# Side-chain replacements in a minibinder for an anti-sigma regulatory factor

The target is an anti-sigma regulatory factor (Ser/Thr protein kinase) from Thermomonosporaceae.

Target sequence: MSVLPTERRTPMPPARFRSHPHDPDRDREELHLAALPSAAGHARRFVRARLHKWDLDRLAEACELVASELVTNAVTATGSRTIPSGHTALHDRTPAVIVLQLRLTRHRLVCEVWDSSPLPPVPTTVPGLLDENGRGLFLVAAYAMGWNSYSSPAGGKVVLAWWNPWATDRALVAG

Starting minibinder: SKKELAEFFYDAFERNKKGGQEVLDEYIEDGIDDEEQFKQLKKNQKYLEKNLKILKKLIKIYS

Folding the sequences together gives this model.
Amino acid sequence: MSVLPTERRTPMPPARFRSHPHDPDRDREELHLAALPSAAGHARRFVRARLHKWDLDRLAEACELVASELVTNAVTATGSRTIPSGHTALHDRTPAVIVLQLRLTRHRLVCEVWDSSPLPPVPTTVPGLLDENGRGLFLVAAYAMGWNSYSSPAGGKVVLAWWNPWATDRALVAG
Amino acid sequence: SKKELAEFFYDAFERNKKGGQEVLDEYIEDGIDDEEQFKQLKKNQKYLEKNLKILKKLIKIYS
């Protein structure tokens, strides 16, 4: 009897992100990103293209900004550490994987980002908010209608934000 | 100005608190089938409430 190599205990992207059972997805798009400084730009372009396809251009600016911040936080959370061996689809020393999912339900547009760090996001207190440091989650709070996070069973975490796609909320988009 | 920044975040956090509460209400109405997200969202609401109180004080100070 041969023993297959034991799979390493590295975080893996979930096969499926959690969704609310009473608010099922109408559409869903997924982007896999390397945890590199360029990831946020890729995320913005992906989000803009998908929102255009869904006739939700009015939310594009806010959703791009939030996606950019969520991906940047994910890069920071994983990019300061060496990629765990065996987790990536690439070479041993490749950047960690980040997964961005954009989904549209009857009630919500939801942007979700998975990264391999098990540490939940830590929001800055208001005094730090008024400084330039640590503004990422405050920008999510400023430009999204809500946010949440959860642990992935196979490791890592998901951070998400949402909007009401049926509201004419140009104040969030226009600035 | 610091007052304008504080007012911006106050308004934003109020909207976020409302949005989060709508989802909490859905969990309560539909049954809590994701205890982790429900618990985290409640933490988020407490965070927002705490910072709204601080922002309200800062807006008065900066007036």

Every structure and outcome here reflects a computed view of the interface, not a laboratory measurement.

## 1. Lysine at position 11

Lysine in place of the binder's Asp11 is predicted to improve binding. Neither side chain, on helix 1, keeps contact with the target, but nearby Arg15 gains a hydrogen bond to the backbone of target Ala142 and a contact with target Leu172. Removing the acid may free the arginine to reach across. This design becomes the template, the best so far and the basis for further replacements.

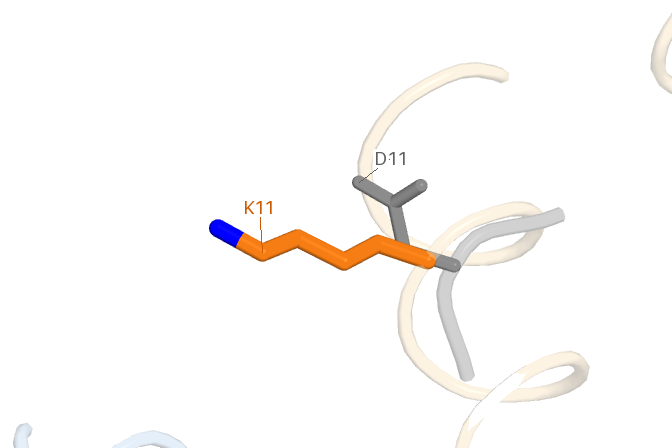
Lysine in place of Asp11, with the old side chain gray and the new orange; target residues, blue in close-ups, are here too distant to appear. Each close-up shows one of several predicted models, with close polar atoms joined by dashes; the text follows the consensus of the predictions, so the two can differ.

## 2. Aspartate at 44, histidine at 47

With aspartate in place of Asn44 and histidine in place of Tyr47, the design ranks far worse than the template. The original helix 2 residues hydrogen-bond to the backbones of target Trp147 and Thr124, respectively. The binder now lies differently, with Asp44 bonding to target Ser38 and His47 to the backbone of target Arg93. Either replacement could be responsible.

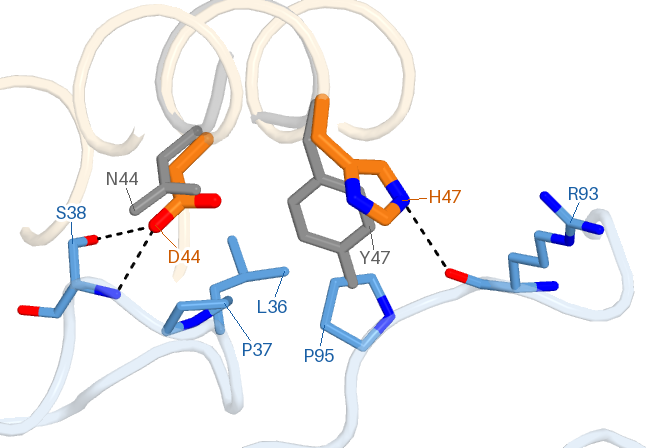
Asp44 and His47 with target Leu36, Ser38, Arg93 and Pro95, the old binder overlaid on the new pose.

## 3. Valine at 16, tryptophan at 47

Valine in place of Asn16, together with tryptophan in place of Tyr47, is strongly disfavored by the calculation. Trp47 keeps the tyrosine's contacts and adds target Phe138, Ala141 and Trp147. Val16, on helix 1, meets target Met145 and Trp147 but gives up hydrogen bonds to the backbone of target Ala141 and Ala144. That loss may outweigh the added nonpolar contact, though neither replacement is tested alone.

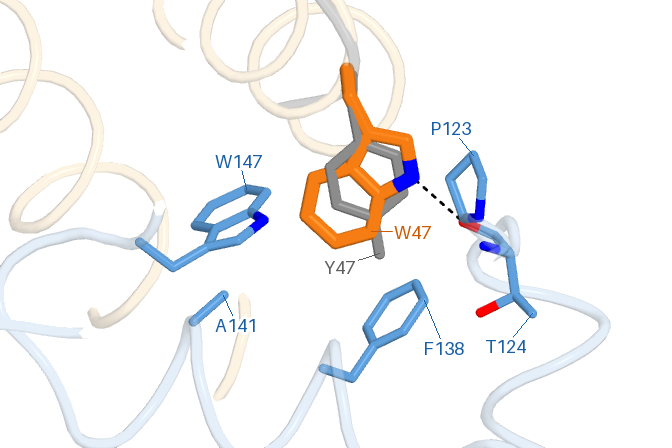
Tryptophan in place of Tyr47, among target Pro123, Thr124, Phe138, Ala141 and Trp147.

## 4. Serine at position 44

Predicted affinity decreases sharply with serine in place of Asn44. Asparagine rests against target Trp147 and hydrogen-bonds to its backbone, whereas serine only grazes target Trp147 and Asn148. Although also polar, serine is probably too short to make the same bond to this strand.

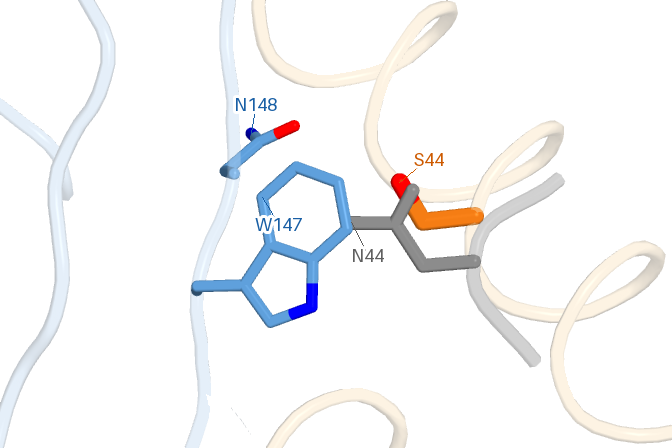
Serine in place of Asn44, beside target Trp147 and Asn148.

## 5. Methionine at position 5

Methionine in place of Leu5 is predicted to be harmless, ranking about level with the template. Both side chains, early in helix 1, lie against target Leu130, suggesting that this hydrophobic contact tolerates some change of shape. The template keeps leucine.

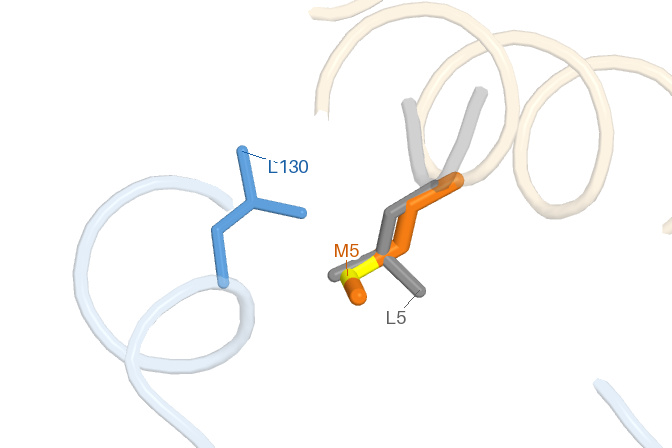
Methionine in place of Leu5, beside target Leu130.

## 6. Arginine at position 34

Arginine in place of Asp34, in the binder's loop, is predicted to impair binding severely. The aspartate forms a salt bridge with target Arg18, and after the replacement the binder cannot be placed reliably. Repulsion between like charges is a plausible cause.

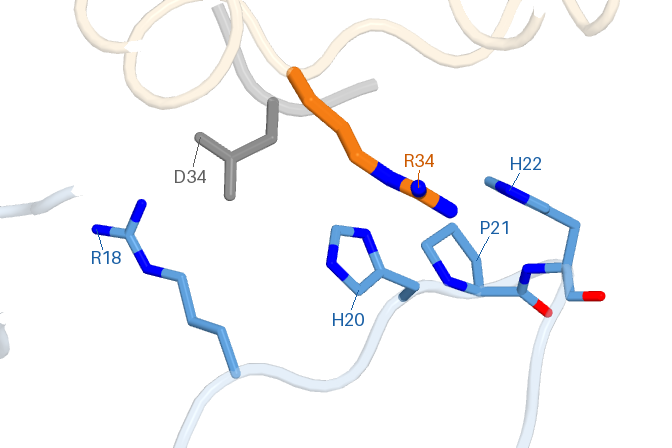
Arginine in place of Asp34, overlaid on the template's pose near target Arg18, His20, Pro21 and His22.

## 7. Arginine at position 41

The design with arginine in place of Leu41 ranks far worse. The leucine, on helix 2, only brushes target Trp147, Asn148 and Trp162, yet the arginine design finds no dependable binding position. A long, charged side chain may fit poorly in these largely aromatic surroundings.

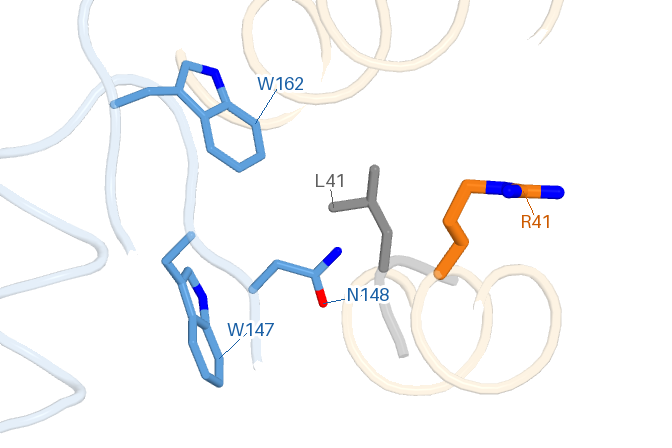
Arginine in place of Leu41, overlaid on the template's pose near target Trp147, Asn148 and Trp162.

## 8. Aspartate at position 16

Aspartate in place of Asn16 is predicted to be very harmful. Asparagine hydrogen-bonds to the backbone of target Ala141 and Ala144; with aspartate, the binder's placement becomes uncertain. The side chains are similar in size, but aspartate, like the valine in design 3, has no side-chain donor for a backbone carbonyl. The position therefore appears to need a hydrogen-bond donor.

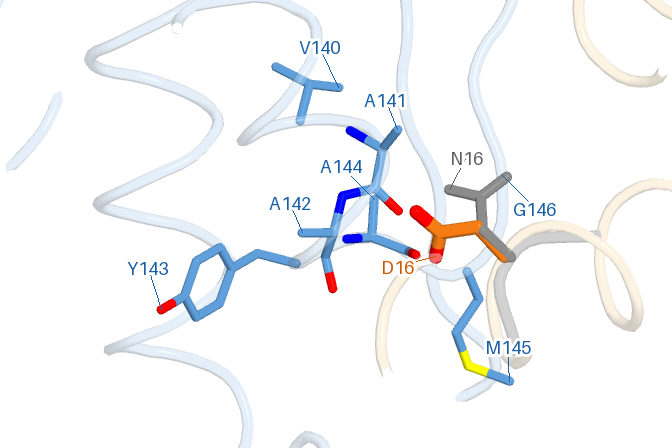
Aspartate in place of Asn16, overlaid on the template's pose beside target Val140 through Gly146.

## 9. Asparagine at 21, lysine at 37

With asparagine in place of Gln21 and lysine in place of Gln37, predicted affinity increases. Position 21, on helix 1, has no lasting target contact in either form. Lys37, on helix 2, stays against target Tyr150, although the backbone hydrogen bond from this position to target Asn148 disappears.

The binder also shifts: Asn16 gains a hydrogen bond to the backbone of target Met145, while Asp34 loses its salt bridge with target Arg18. The new seating may explain the gain, which cannot be assigned to either replacement alone. Both enter the template.

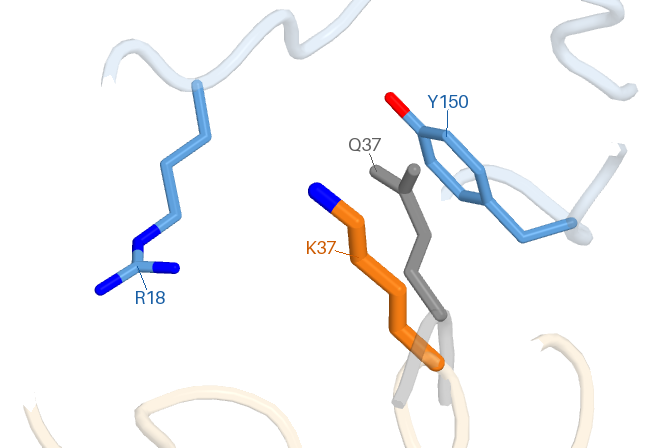
Lysine in place of Gln37 with target Arg18 and Tyr150, the old binder overlaid on the new pose.

## 10. Threonine at position 41

The calculation strongly disfavors threonine in place of Leu41. In the new template, leucine lies against target Asn148 and Tyr150, and its backbone hydrogen-bonds to that asparagine. The threonine design has no reliable placement. Taken with the arginine result, this suggests a need for a sizeable nonpolar side chain.

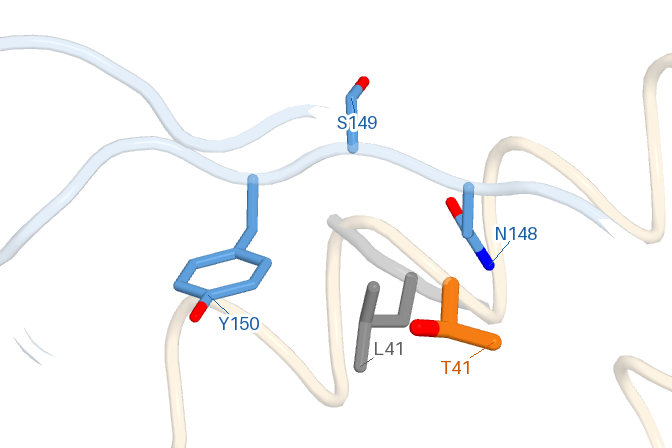
Threonine in place of Leu41, overlaid on the template's pose near target Asn148, Ser149 and Tyr150.

## 11. Leucine at position 33

Leucine in place of the loop's Asp33 ranks far worse. The aspartate has no persistent partner on the target, whereas leucine reaches target Tyr150 and the binder shifts. Asn16 trades its hydrogen bonds to the backbone of target Ala144 and Met145 for a bond to that of Trp147. The new hydrophobic contact may draw the binder out of a better alignment.

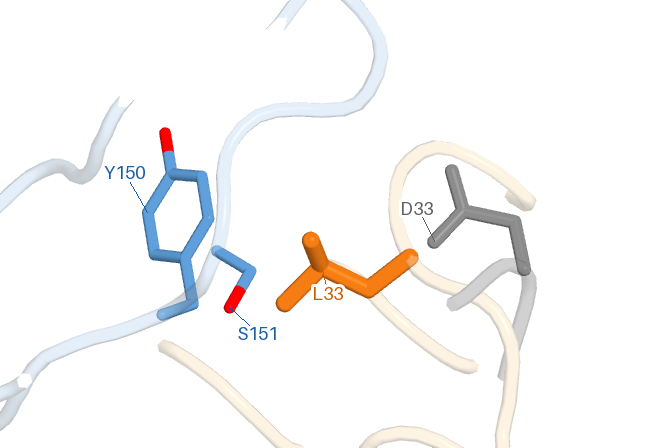
Leucine in place of Asp33 with target Tyr150 and Ser151, the old binder overlaid on the new pose.

## 12. Lysine at position 35

Lysine in place of Glu35 is predicted to impair binding greatly. Neither residue, at the start of helix 2, touches the target consistently, so the contacts do not explain the result.

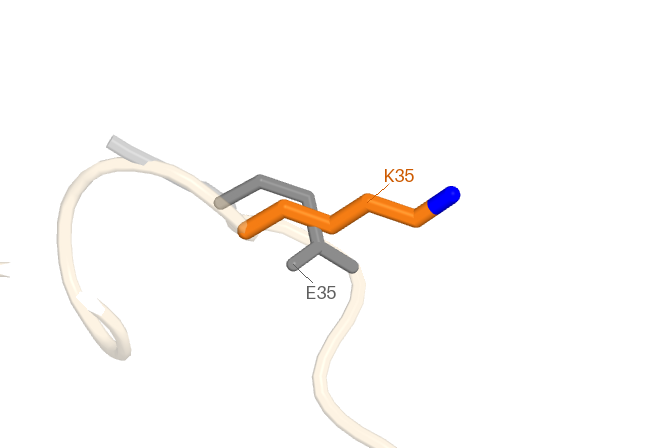
Lysine in place of Glu35, with no target residue near enough to draw.

## 13. Alanine at 15, leucine at 37

Combining alanine in place of Arg15 with leucine in place of Lys37 is predicted to be very harmful. In the template, Arg15 hydrogen-bonds to the backbone of target Ala141, Ala142 and Ala144 and leans on target Met145, while Lys37 meets target Tyr150. The altered binder cannot be positioned with confidence. Losing the arginine's donor groups is a plausible cause, but the leucine may also contribute.

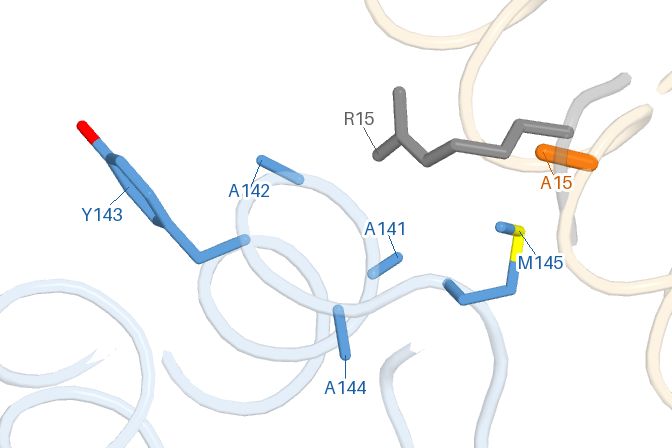
Alanine in place of Arg15, overlaid on the template's pose beside target Ala141 through Met145.

## 14. Leucine at position 12

With leucine in place of Ala12, the design ranks worse. Alanine, on helix 1, just skims target Ala141 and Ala142, and leucine makes fuller contact with both. However, Phe8 loses contact with target Ala142, and Asn16 loses its bond to the backbone of target Ala144. The extra bulk may disturb its neighbors' fit.

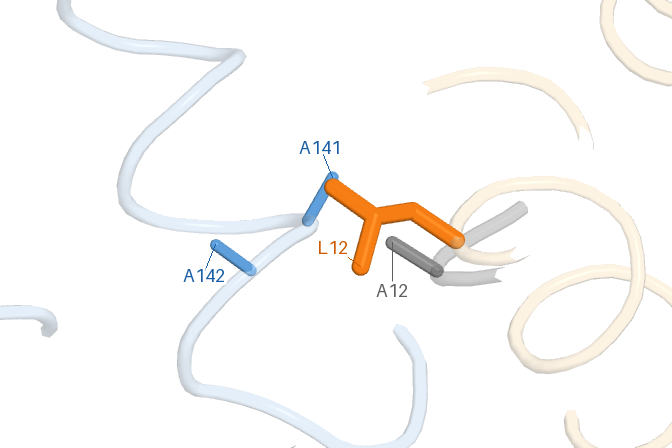
Leucine in place of Ala12, beside target Ala141 and Ala142.

## 15. Methionine at position 37

Predicted affinity decreases steeply with methionine in place of Lys37. Lysine lies against target Tyr150, but methionine finds no regular partner. The binder shifts, separating Leu41 from target Tyr150 and breaking Asn44's hydrogen bonds to target Asn148 and Ser149. Since glutamine also reaches the tyrosine, and the design containing Leu37 fares poorly, a polar tip may matter here.

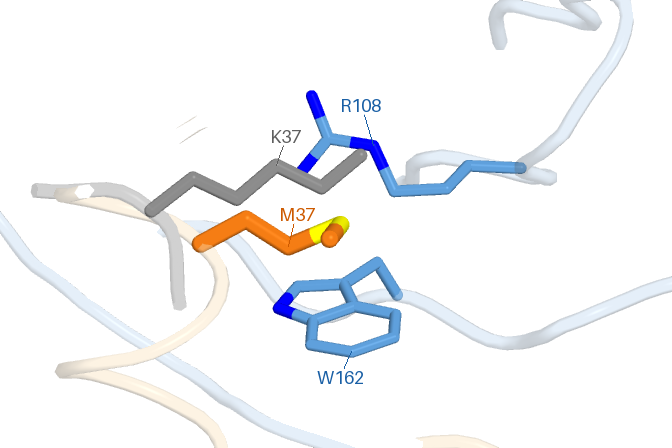
Methionine in place of Lys37 with target Arg108 and Trp162, the old binder overlaid on the new pose.

## 16. Asparagine at position 19

Asparagine in place of Gly19 is favored by the calculation. Glycine, on helix 1, scarcely reaches target Met145 and Trp162, whereas asparagine settles against Met145. Meanwhile, Asn44 exchanges its hydrogen bonds to target Asn148 and Ser149 for a bond to the backbone of target Trp147. The added side chain may fill a gap or steady the helix, and it joins the template.

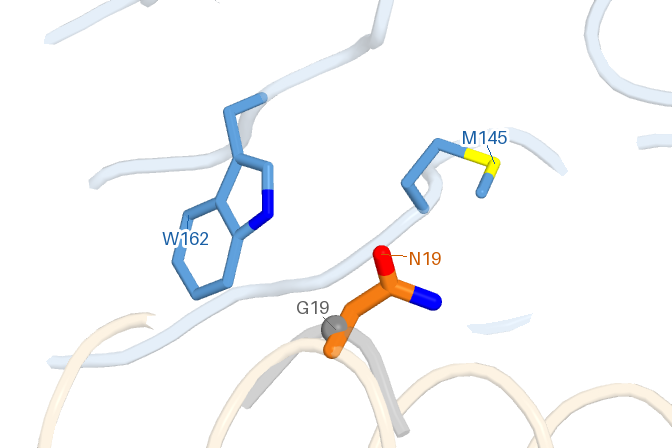
Asparagine in place of Gly19, beside target Met145 and Trp162.

## What the predictions favor

Design 16 is the best overall, carrying Lys11, Asn19, Asn21 and Lys37. It ranks far better than the starting binder, and its interface is predicted with confidence.

Final sequence: SKKELAEFFYKAFERNKKNGNEVLDEYIEDGIDDEEKFKQLKKNQKYLEKNLKILKKLIKIYS

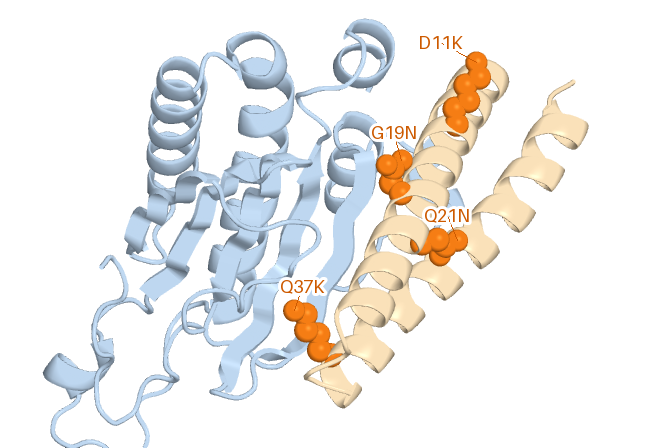
The final complex, with the target pale blue, the binder pale orange and side chains that differ from the start as orange spheres.

The predictions favor a binder that offers hydrogen bonds to the target's backbone. Arg15 and Asn16 address the stretch from target Ala141 to Met145, while Asn44 bonds to target Trp147 and Tyr47 to target Thr124. The case is clearest for the amides at 16 and 44, each tested by a single replacement.

Nonpolar contacts surround these bonds. Binder Leu5, where methionine also serves, joins Phe8, Phe9, Phe13, Ile54 and Leu55 in covering the target's helical patch, although those others are untested. Beside target Tyr150, the calculation prefers leucine at 41 and a long, polar-tipped residue at 37. It also prefers a small residue at 12, asparagine over glycine at 19, and lysine over aspartate at 11. In the final model, binder Glu26 and Asp33 pair with target Arg108 and Arg18, respectively.

The predictions disfavor removing or shortening the side chains that bond to backbone, putting a charged or small polar residue at 41, and trading the acids at 33 to 35 for the hydrophobic or basic residues tried. Added nonpolar contact is likewise disfavored in the designs where Asn16 loses its original hydrogen bonds.